The binder covers a patch of a Streptomyces BD-FAE-like domain-containing protein where two tryptophans and a leucine lie among asparagines and charged side chains. Every complex described here is a computer model, and every binding outcome is a prediction rather than a measurement.

Target sequence: MSQDERKALLALDPVPPERQEKYGPHPSQVIDLYGENAPGGRIVLLHGGFWREEWDRTHLSPFAAALAGQGMRVALVEYRRVGGGGGWPATVEDVDAALEHLGAPASVLFGHSAGGHLALWAAAKRERAAGRVVVAAPLADLARAHELRLDGDSVAAFLGGEEKVETTSWDADPMRLLPRIPVEILHGTADKEVPIELSRRYANNWGGRLHLLPGVGHYAPITPRTPAFDVLVRSLR

Starting design, a 75-residue minibinder: SLFLYLFNAASGDDDGDENRARRQRIAAFRLAEANGLDSSQTRELYESMESLMDAGVPVEEIAERLDALVEELKQ

Here is the predicted structure of the unmutated complex.
């Protein structure tokens, strides 16, 4: 189920961008652009991978290309990650710098998984980042994600150590950050990577729209030509 | 009271107990924002609100205590 979805996503060939822009001197400080002939504001994408260097933006490139193929103007953001000069706060400083580089507010700021955490962080810290935020299977509760040992010690590694999970929560954890941009959450009920509990806890804390996707795992929403992808696309329009 | 104003402004369509608790949490964060509190001060304000709420203190009394705490924190 989640393993089948992961395999289906990773079987898709990466799609090179039409253009790439740098927003800083580090190799990870780049933005890939798709559908640049489309009118209107951009859909800005923040990819997942538990903030680890091993998971760059390329697994989300088929999703970006599919959105562009439906007439959307898309910016797929890369950022410094754990193991490659990232982590807290460098990773969120890069998100902030990327949004500043793009200038105009996004029509939608989208994040998947760990990128969902980054989108929710931005929703609290940058009220002009976007008209609205949409997240799929977000790491919406960092303290709980760590307690559950999601991807092992990845939350602690991102925040700079076990002891930092508590002390950084009031700057980093979406559960302690009031969103200033409207937030919509989509989450599969069969997600084995990020339990739906995290999205329920976030929505209980702050309100907003939580769309449950029955029987859907972690990766189908970002995998083109799946029913879950079609549902997500409607939220992005 | 600014807290009470923010609490009443945070009203939703649902008046259940979970909505009331959510409104108090939102009001505390908006109170902190309106007064320019940093993360450490916001944590102290929020934790104080949570303690009072868990103890069953009425929202009007919570409001008085949080408005006073904000003034102390700004000193």
């Amino acid at each position: 189920m989640s393993q089948d979805e992961r395999k289906a996503l990773l079987a898709l060939d990466p799609v090179p961008p039409e253009r790439q822009e740098k927003y800083g001197p580090h190799p990870s400080q780049v933005i890939d652009l798709y559908g640049e002939n489309a009118p209107g504001g951009r859909i800005v994408l923040l990819h997942g991978g538990f903030w680890r260097e091993e998971w760059d933006r390329t697994h989300l490139s088929p999703f970006a290309a599919a959105l562009a193929g439906q007439g959307m103007r898309v910016a797929l953001v890369e950022y410094r990650r754990v193991g490659g000069g990232g982590g807290w706060p460098a990773t969120v400083e890069d998100v902030d710098a990327a949004l500043e580089h793009l200038g105009a507010p996004a029509s939608v700021l989208f994040g998947h998984s760990a990128g969902g955490h980054l989108a929710l962080w931005a929703a609290a810290k940058r009220e002009r980042a976007a008209g609205r935020v949409v997240v799929a299977a977000p790491l919406a509760d960092l303290a709980r994600a760590h307690e559950l040992r999601l991807d092992g010690d990845s939350v602690a590694a991102f925040l700079g150590g076990e002891e930092k999970v508590e002390t950084t929560s009031w700057d980093a954890d979406p559960m302690r950050l009031l969103p200033r941009i409207p937030v919509e959450i989509l989450h599969g009920t069969a997600d084995k990577e990020v339990p739906i509990e995290l999205s329920r806890r976030y929505a209980n804390n702050w309100g907003g729209r939580l769309h449950l996707l029955p029987g859907v795992g972690h990766y189908a929403p970002i995998t083109p030509r799946t029913p879950a992808f079609d549902v997500l696309v409607r939220s992005l329009r | 009271s600014l807290f009470l104003y923010l609490f009443n402004a945070a009203s939703g369509d649902d008046d259940g107990d979970e909505n009331r608790a959510r409104r108090q949490r939102i009001a505390a964060f908006r109170l902190a924002e309106a007064n320019g509190l940093d993360s450490s001060q916001t944590r102290e304000l929020y934790e104080s609100m949570e303690s009072l709420m868990d103890a069953g203190v009425p929202v009007e009394e919570i409001a008085e205590r949080l408005d006073a705490l904000v003034e102390e924190l700004k000193q």

The binder's second helix runs along target Asn204, Asn205, Trp206, Leu178 and Arg180, while its third meets target Trp170 and Asp171. Each mutant is made from, and compared with, the best design so far. Mutations always refer to the binder.

## Mutant 1

What happens with Phe29His in helix 2 and Arg43Lys in helix 3?

Prediction: The modelled interaction gets stronger, and both mutations are kept. Like phenylalanine, His29 rests against target Trp170, Leu178 and Trp206, but its polar ring also hydrogen-bonds to the Arg176 backbone. Lys43 stays on Trp170 while giving up the salt bridge to target Glu166, and binder Thr42 now reaches Trp170. Neither mutation can be credited alone.

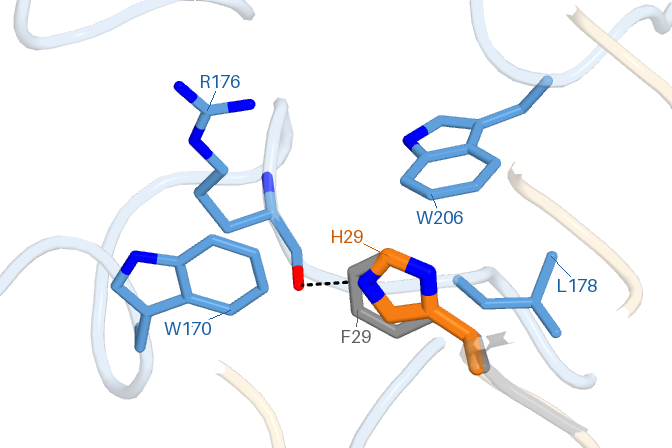
Phe29His beside target Trp170, Arg176, Leu178 and Trp206, with the old side chain gray, the new one orange and the target blue. Only one of the repeated predictions is pictured each time, with dashes for its possible hydrogen bonds; the text goes by what most predictions agree on, which may be fewer bonds.

## Mutant 2

How does the binder respond to Glu18Gln, Glu33Gln and Glu50Met?

Prediction: Modelled binding strengthens, and all three carry forward. In helix 2, Glu33 formed a salt bridge with target Arg180. Gln33 still lies against that arginine and hydrogen-bonds to the Leu178 backbone, plausibly because an amide can donate a hydrogen bond where a carboxylate cannot. Position 18 loses a marginal contact with target Asn204, and position 50 stays off the interface. The gain comes despite binder Arg25 and His29 losing their bonds to the Asn204 and Arg176 backbones, respectively.

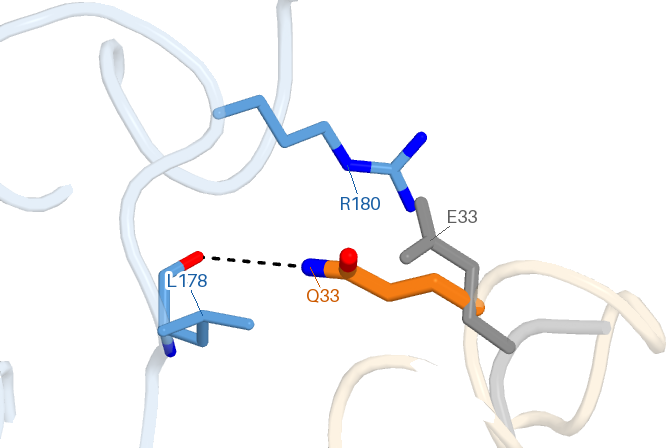
Glu33Gln with target Leu178 and Arg180.

## Mutant 3

What does Tyr46His do in helix 3?

Prediction: It strengthens the modelled interaction and joins the best design so far. Both rings lean on target Trp170. The smaller one may fit better, though the contacts reveal no clear cause.

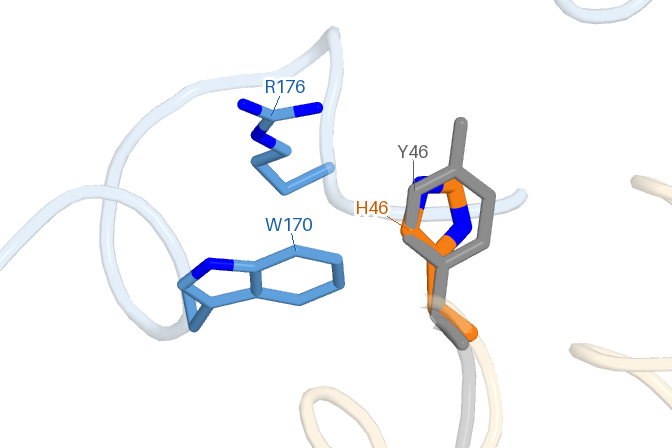
Tyr46His near target Trp170 and Arg176.

## Mutant 4

Does Arg20Val, in helix 2, make a difference?

Prediction: The modelled interaction is about the same, so Arg20 stays. Neither side chain engages the target.

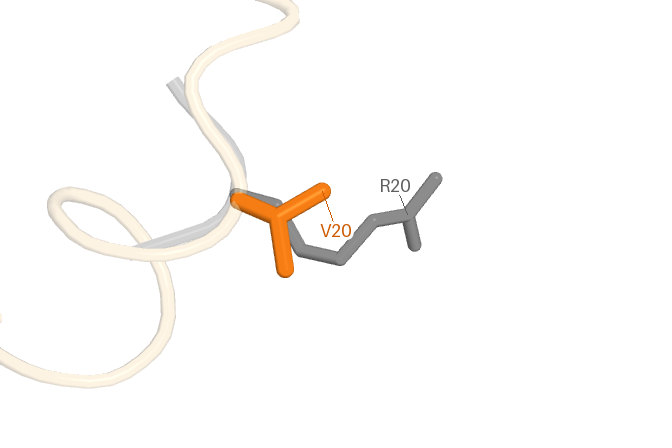
Arg20Val, with no target residue near enough to draw.

## Mutant 5

What follows from Gln18Ala, Arg25Met, His29Lys and Arg30Leu, all in helix 2?

Prediction: The modelled interaction becomes far weaker, and the set is dropped. No reliable binding arrangement emerges, so the new contacts are unknown. Arg25 had hydrogen-bonded to target Asn205, which methionine's side chain is ill equipped to do, and lysine lacks the ring that His29 set against both tryptophans. Arg30 had touched target Leu178, and Gln18 only grazed Asn204. The blame cannot be apportioned.

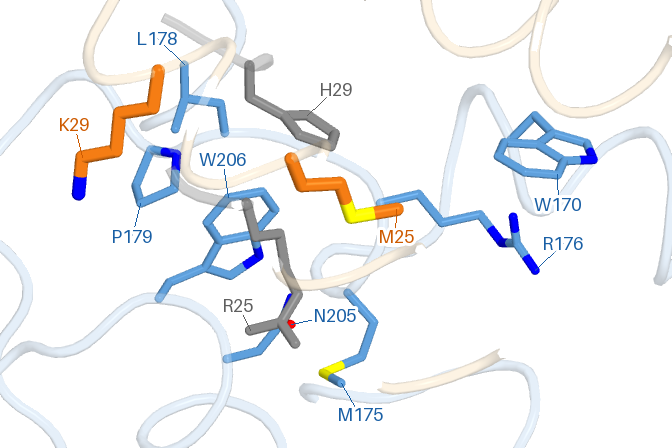
Arg25Met and His29Lys with target Trp170, Leu178, Asn205 and Trp206.

## Mutant 6

How does His29Ser fare on its own?

Prediction: Modelled binding weakens, and histidine remains. Serine keeps target Leu178 and Trp206 but no longer reaches Trp170. Binder Arg25 also lets go of Trp206 and the Asn205 backbone, and Gln33 loses its bond to Leu178. This suggests that His29 helps seat the whole helix.

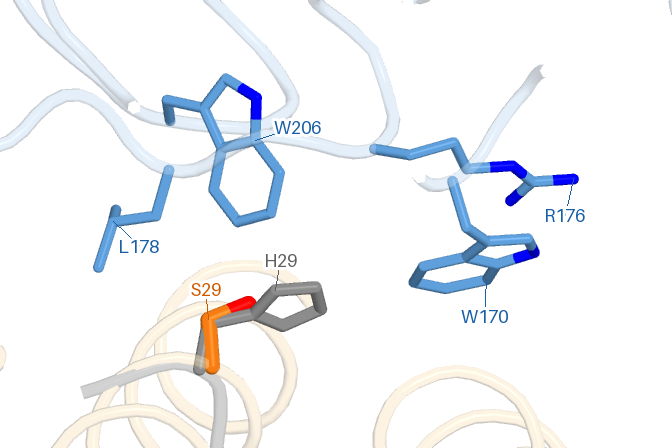
His29Ser among target Trp170, Arg176, Leu178 and Trp206.

## Mutant 7

What if Arg22Asn in helix 2 accompanies Thr42Leu and Lys43Phe in helix 3?

Prediction: A far weaker modelled interaction results, and none is kept. Arg22 had lain against target Asn205, with Thr42 and Lys43 against Trp170. Asparagine may be too short, or the bulkier pair may crowd the tryptophan, but the model cannot place this binder with confidence.

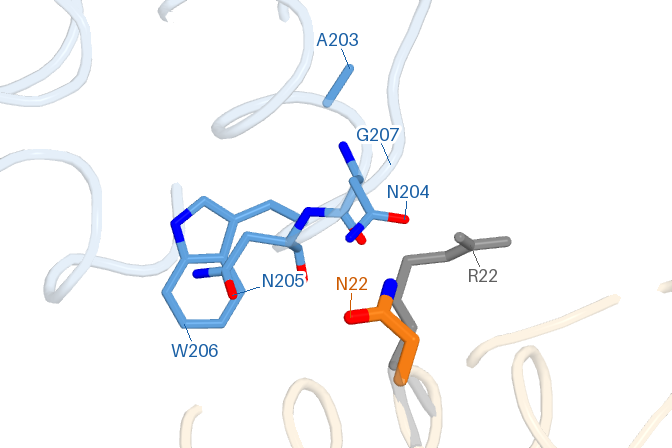
Arg22Asn, overlaid on the earlier design's pose, near target Asn204, Asn205 and Trp206.

## Mutant 8

Where do Arg22Ser and Gln33Asn lead?

Prediction: To a weaker modelled interaction, so both are discarded. Where Arg22 rested on target Asn205, serine only brushes Asn204, Asn205 and Gly207. Asn33 hydrogen-bonds to target Arg180 in place of the Leu178 backbone. Lost reach at either position could be responsible.

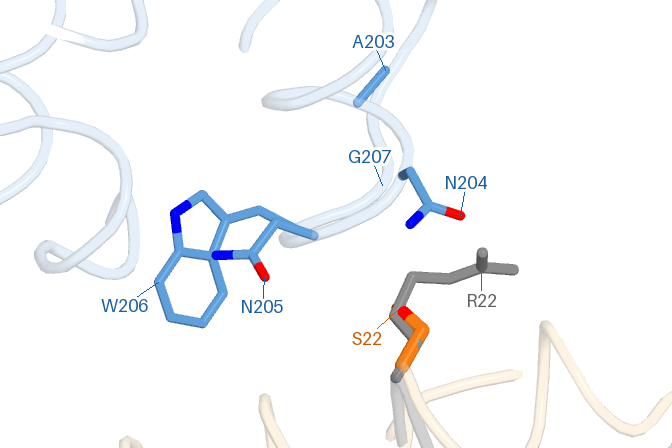
Arg22Ser beside target Asn204, Asn205 and Gly207.

## Mutant 9

What is the effect of Leu4Met in helix 1?

Prediction: Modelled binding holds roughly steady, and Leu4 is retained. One hydrophobic side chain replaces another, both away from the target.

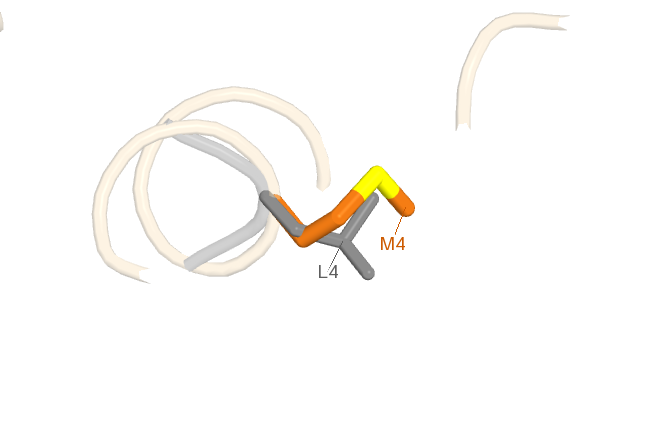
Leu4Met, with no target residue in drawing range.

## Mutant 10

What comes of Tyr5Asp in helix 1 with Met53Asn in helix 3?

Prediction: There is little change in the modelled interaction, and the pair is not adopted. Both positions become more polar, but neither has a lasting target contact before or after.

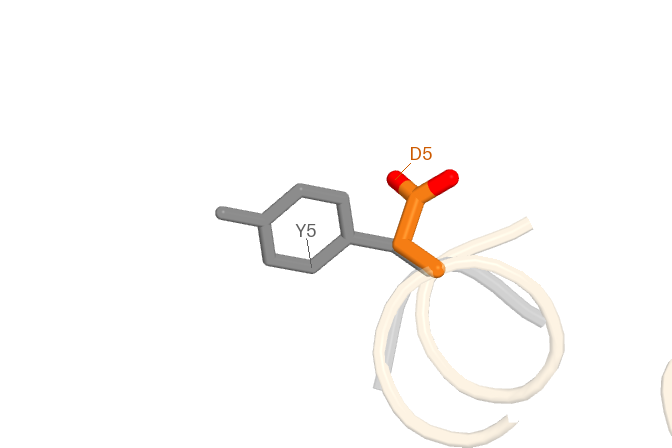
Tyr5Asp, with no target residue close enough to show.

## Mutant 11

How do Leu6Tyr in helix 1 and His29Tyr in helix 2 play out?

Prediction: The modelled interaction gets much weaker, and both are set aside. Tyr29 touches target Arg176, Leu178 and Trp206 but loses Trp170. Binder Arg25 and Gln33 shed the same contacts as with Ser29. The longer side chain may shift the helix, although position 6, which is off the interface, could also contribute.

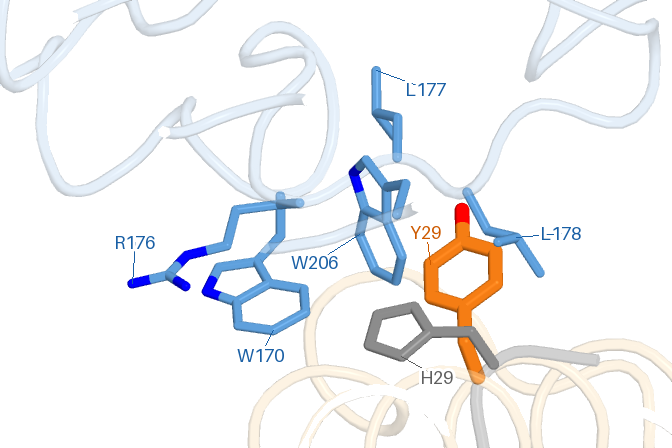
His29Tyr with target Trp170, Arg176, Leu178 and Trp206.

## Mutant 12

What about Gly16Ser, Asp17Pro, Ile26Val and Met49Ile together?

Prediction: The modelled interaction grows stronger, and all four enter the best design so far. Only position 26 meets the target, where valine keeps isoleucine's hydrophobic contacts with Leu178 and Trp206, so the contacts at these positions leave the gain unexplained. Ser16 in the loop and Pro17 at the start of helix 2 might steady the backbone, while Ile49 lies in helix 3.

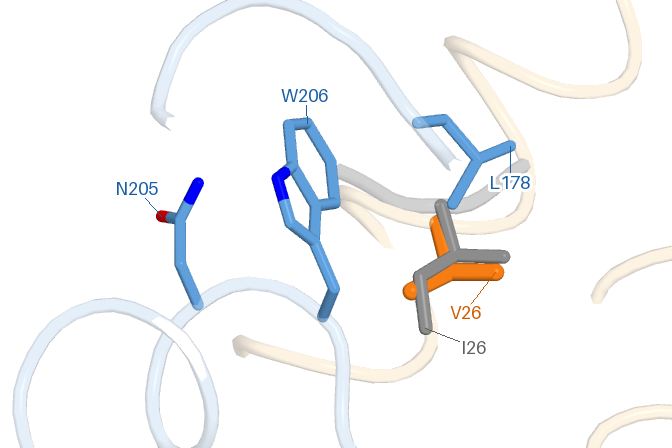
Ile26Val next to target Leu178, Asn205 and Trp206.

## Mutant 13

What is the result of Arg22Glu, Arg25Asn, Arg30Trp and Lys43Met?

Prediction: Modelled binding weakens sharply, and the mutant is abandoned. By now, binder Arg22 and Arg25 both lie on target Asn205 and Trp206, with Arg25 hydrogen-bonding to Asn205 and the Asn204 backbone. Arg30 touches Leu178 and bonds to the Pro179 backbone, and Lys43 rests on Trp170. Replacing these long, positive side chains leaves no dependable pose, so their separate roles stay unresolved.

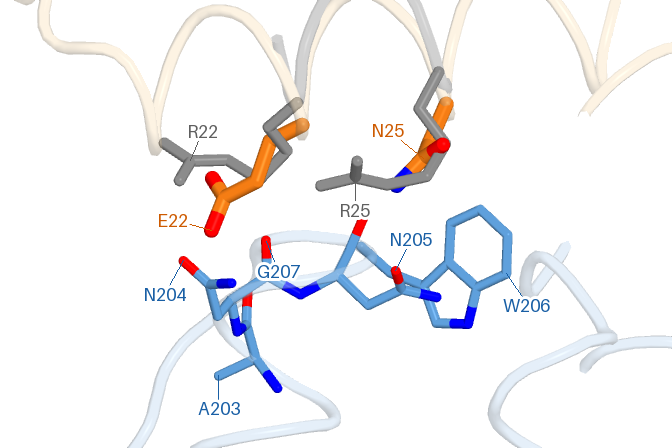
Arg25Asn and Arg22Glu, overlaid on the earlier design's pose, near target Asn204, Asn205 and Trp206.

## Mutant 14

What does Arg22Lys do by itself?

Prediction: It makes the modelled interaction far weaker, so Arg22 stays. Lysine preserves the charge, yet the model finds no convincing placement. Arginine's flat guanidinium group may suit the surface of target Asn205 and Trp206, though that does not explain why the mutant carrying serine here suffered less.

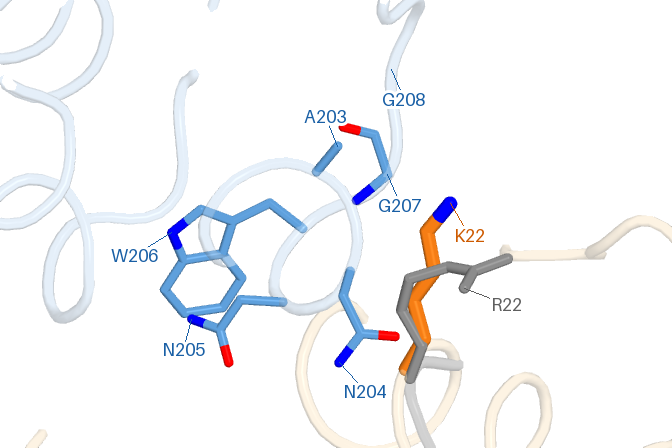
Arg22Lys, overlaid on the earlier design's pose, beside target Asn204, Asn205 and Trp206.

## Mutant 15

How does the design take Asn35Ser in helix 2 with Leu66Ala and Val70Ala in helix 4?

Prediction: The modelled interaction weakens, and the mutations are left out. None of these positions contacts the target before or after. Trimming two hydrophobic side chains may loosen the binder's own fold.

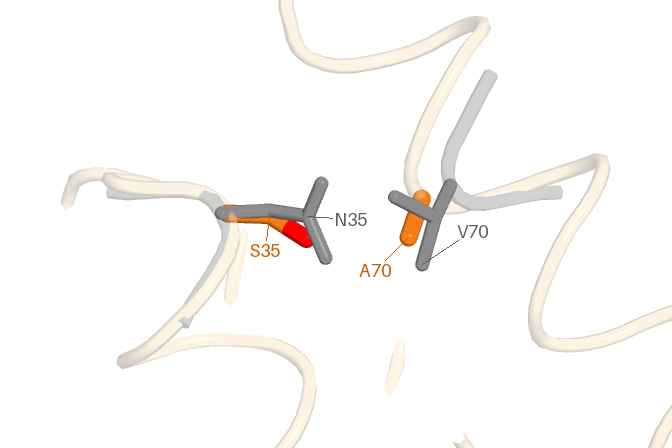
Asn35Ser and Val70Ala, with no target residue near enough to draw.

## What this target wants

The best design overall is mutant 12, which also carries the mutations of mutants 1, 2 and 3. Its modelled interaction is far stronger than the starting design's, and its interface is predicted with confidence.

Final design: SLFLYLFNAASGDDDSPQNRARRQRVAAHRLAQANGLDSSQTKELHESIMSLMDAGVPVEEIAERLDALVEELKQ

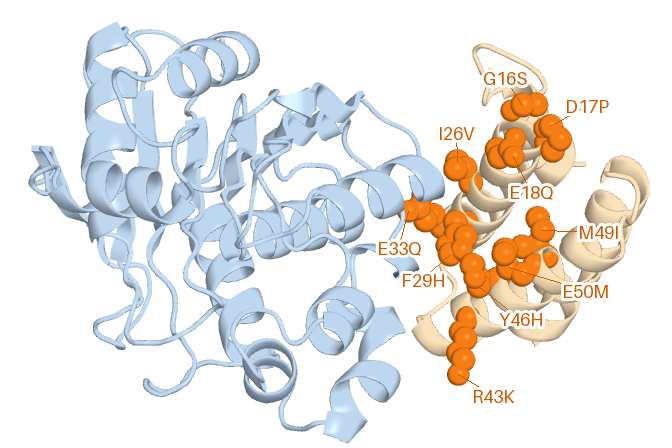
The final complex, with the target pale blue, the binder pale orange and side chains changed from the start as orange spheres.

On binder helix 2, the predictions favor arginines at 22 and 25 against target Asn205 and Trp206, a compact hydrophobic residue at 26, and histidine at 29 spanning Trp170, Leu178 and Trp206. Arg30 and Gln33 supply hydrogen bonds to the target backbone at Pro179 and Leu178. On helix 3, they favor histidine over tyrosine at 46, joining Ser39, Thr42 and Lys43 around target Trp170, with Ser39 also bonding to Asp171. Only positions 22, 29 and 46 of this interface were changed alone, so the other preferences are less certain.

The predictions argue against replacing Arg22, even with lysine, shrinking His29 to serine, and probably enlarging it to tyrosine. They also discourage exchanging several long, positive interface residues at once or trimming helix 4's hydrophobic side chains. The starting salt bridges appear dispensable, and the favored design relies on close-fitting side chains and hydrogen bonds to the target's backbone.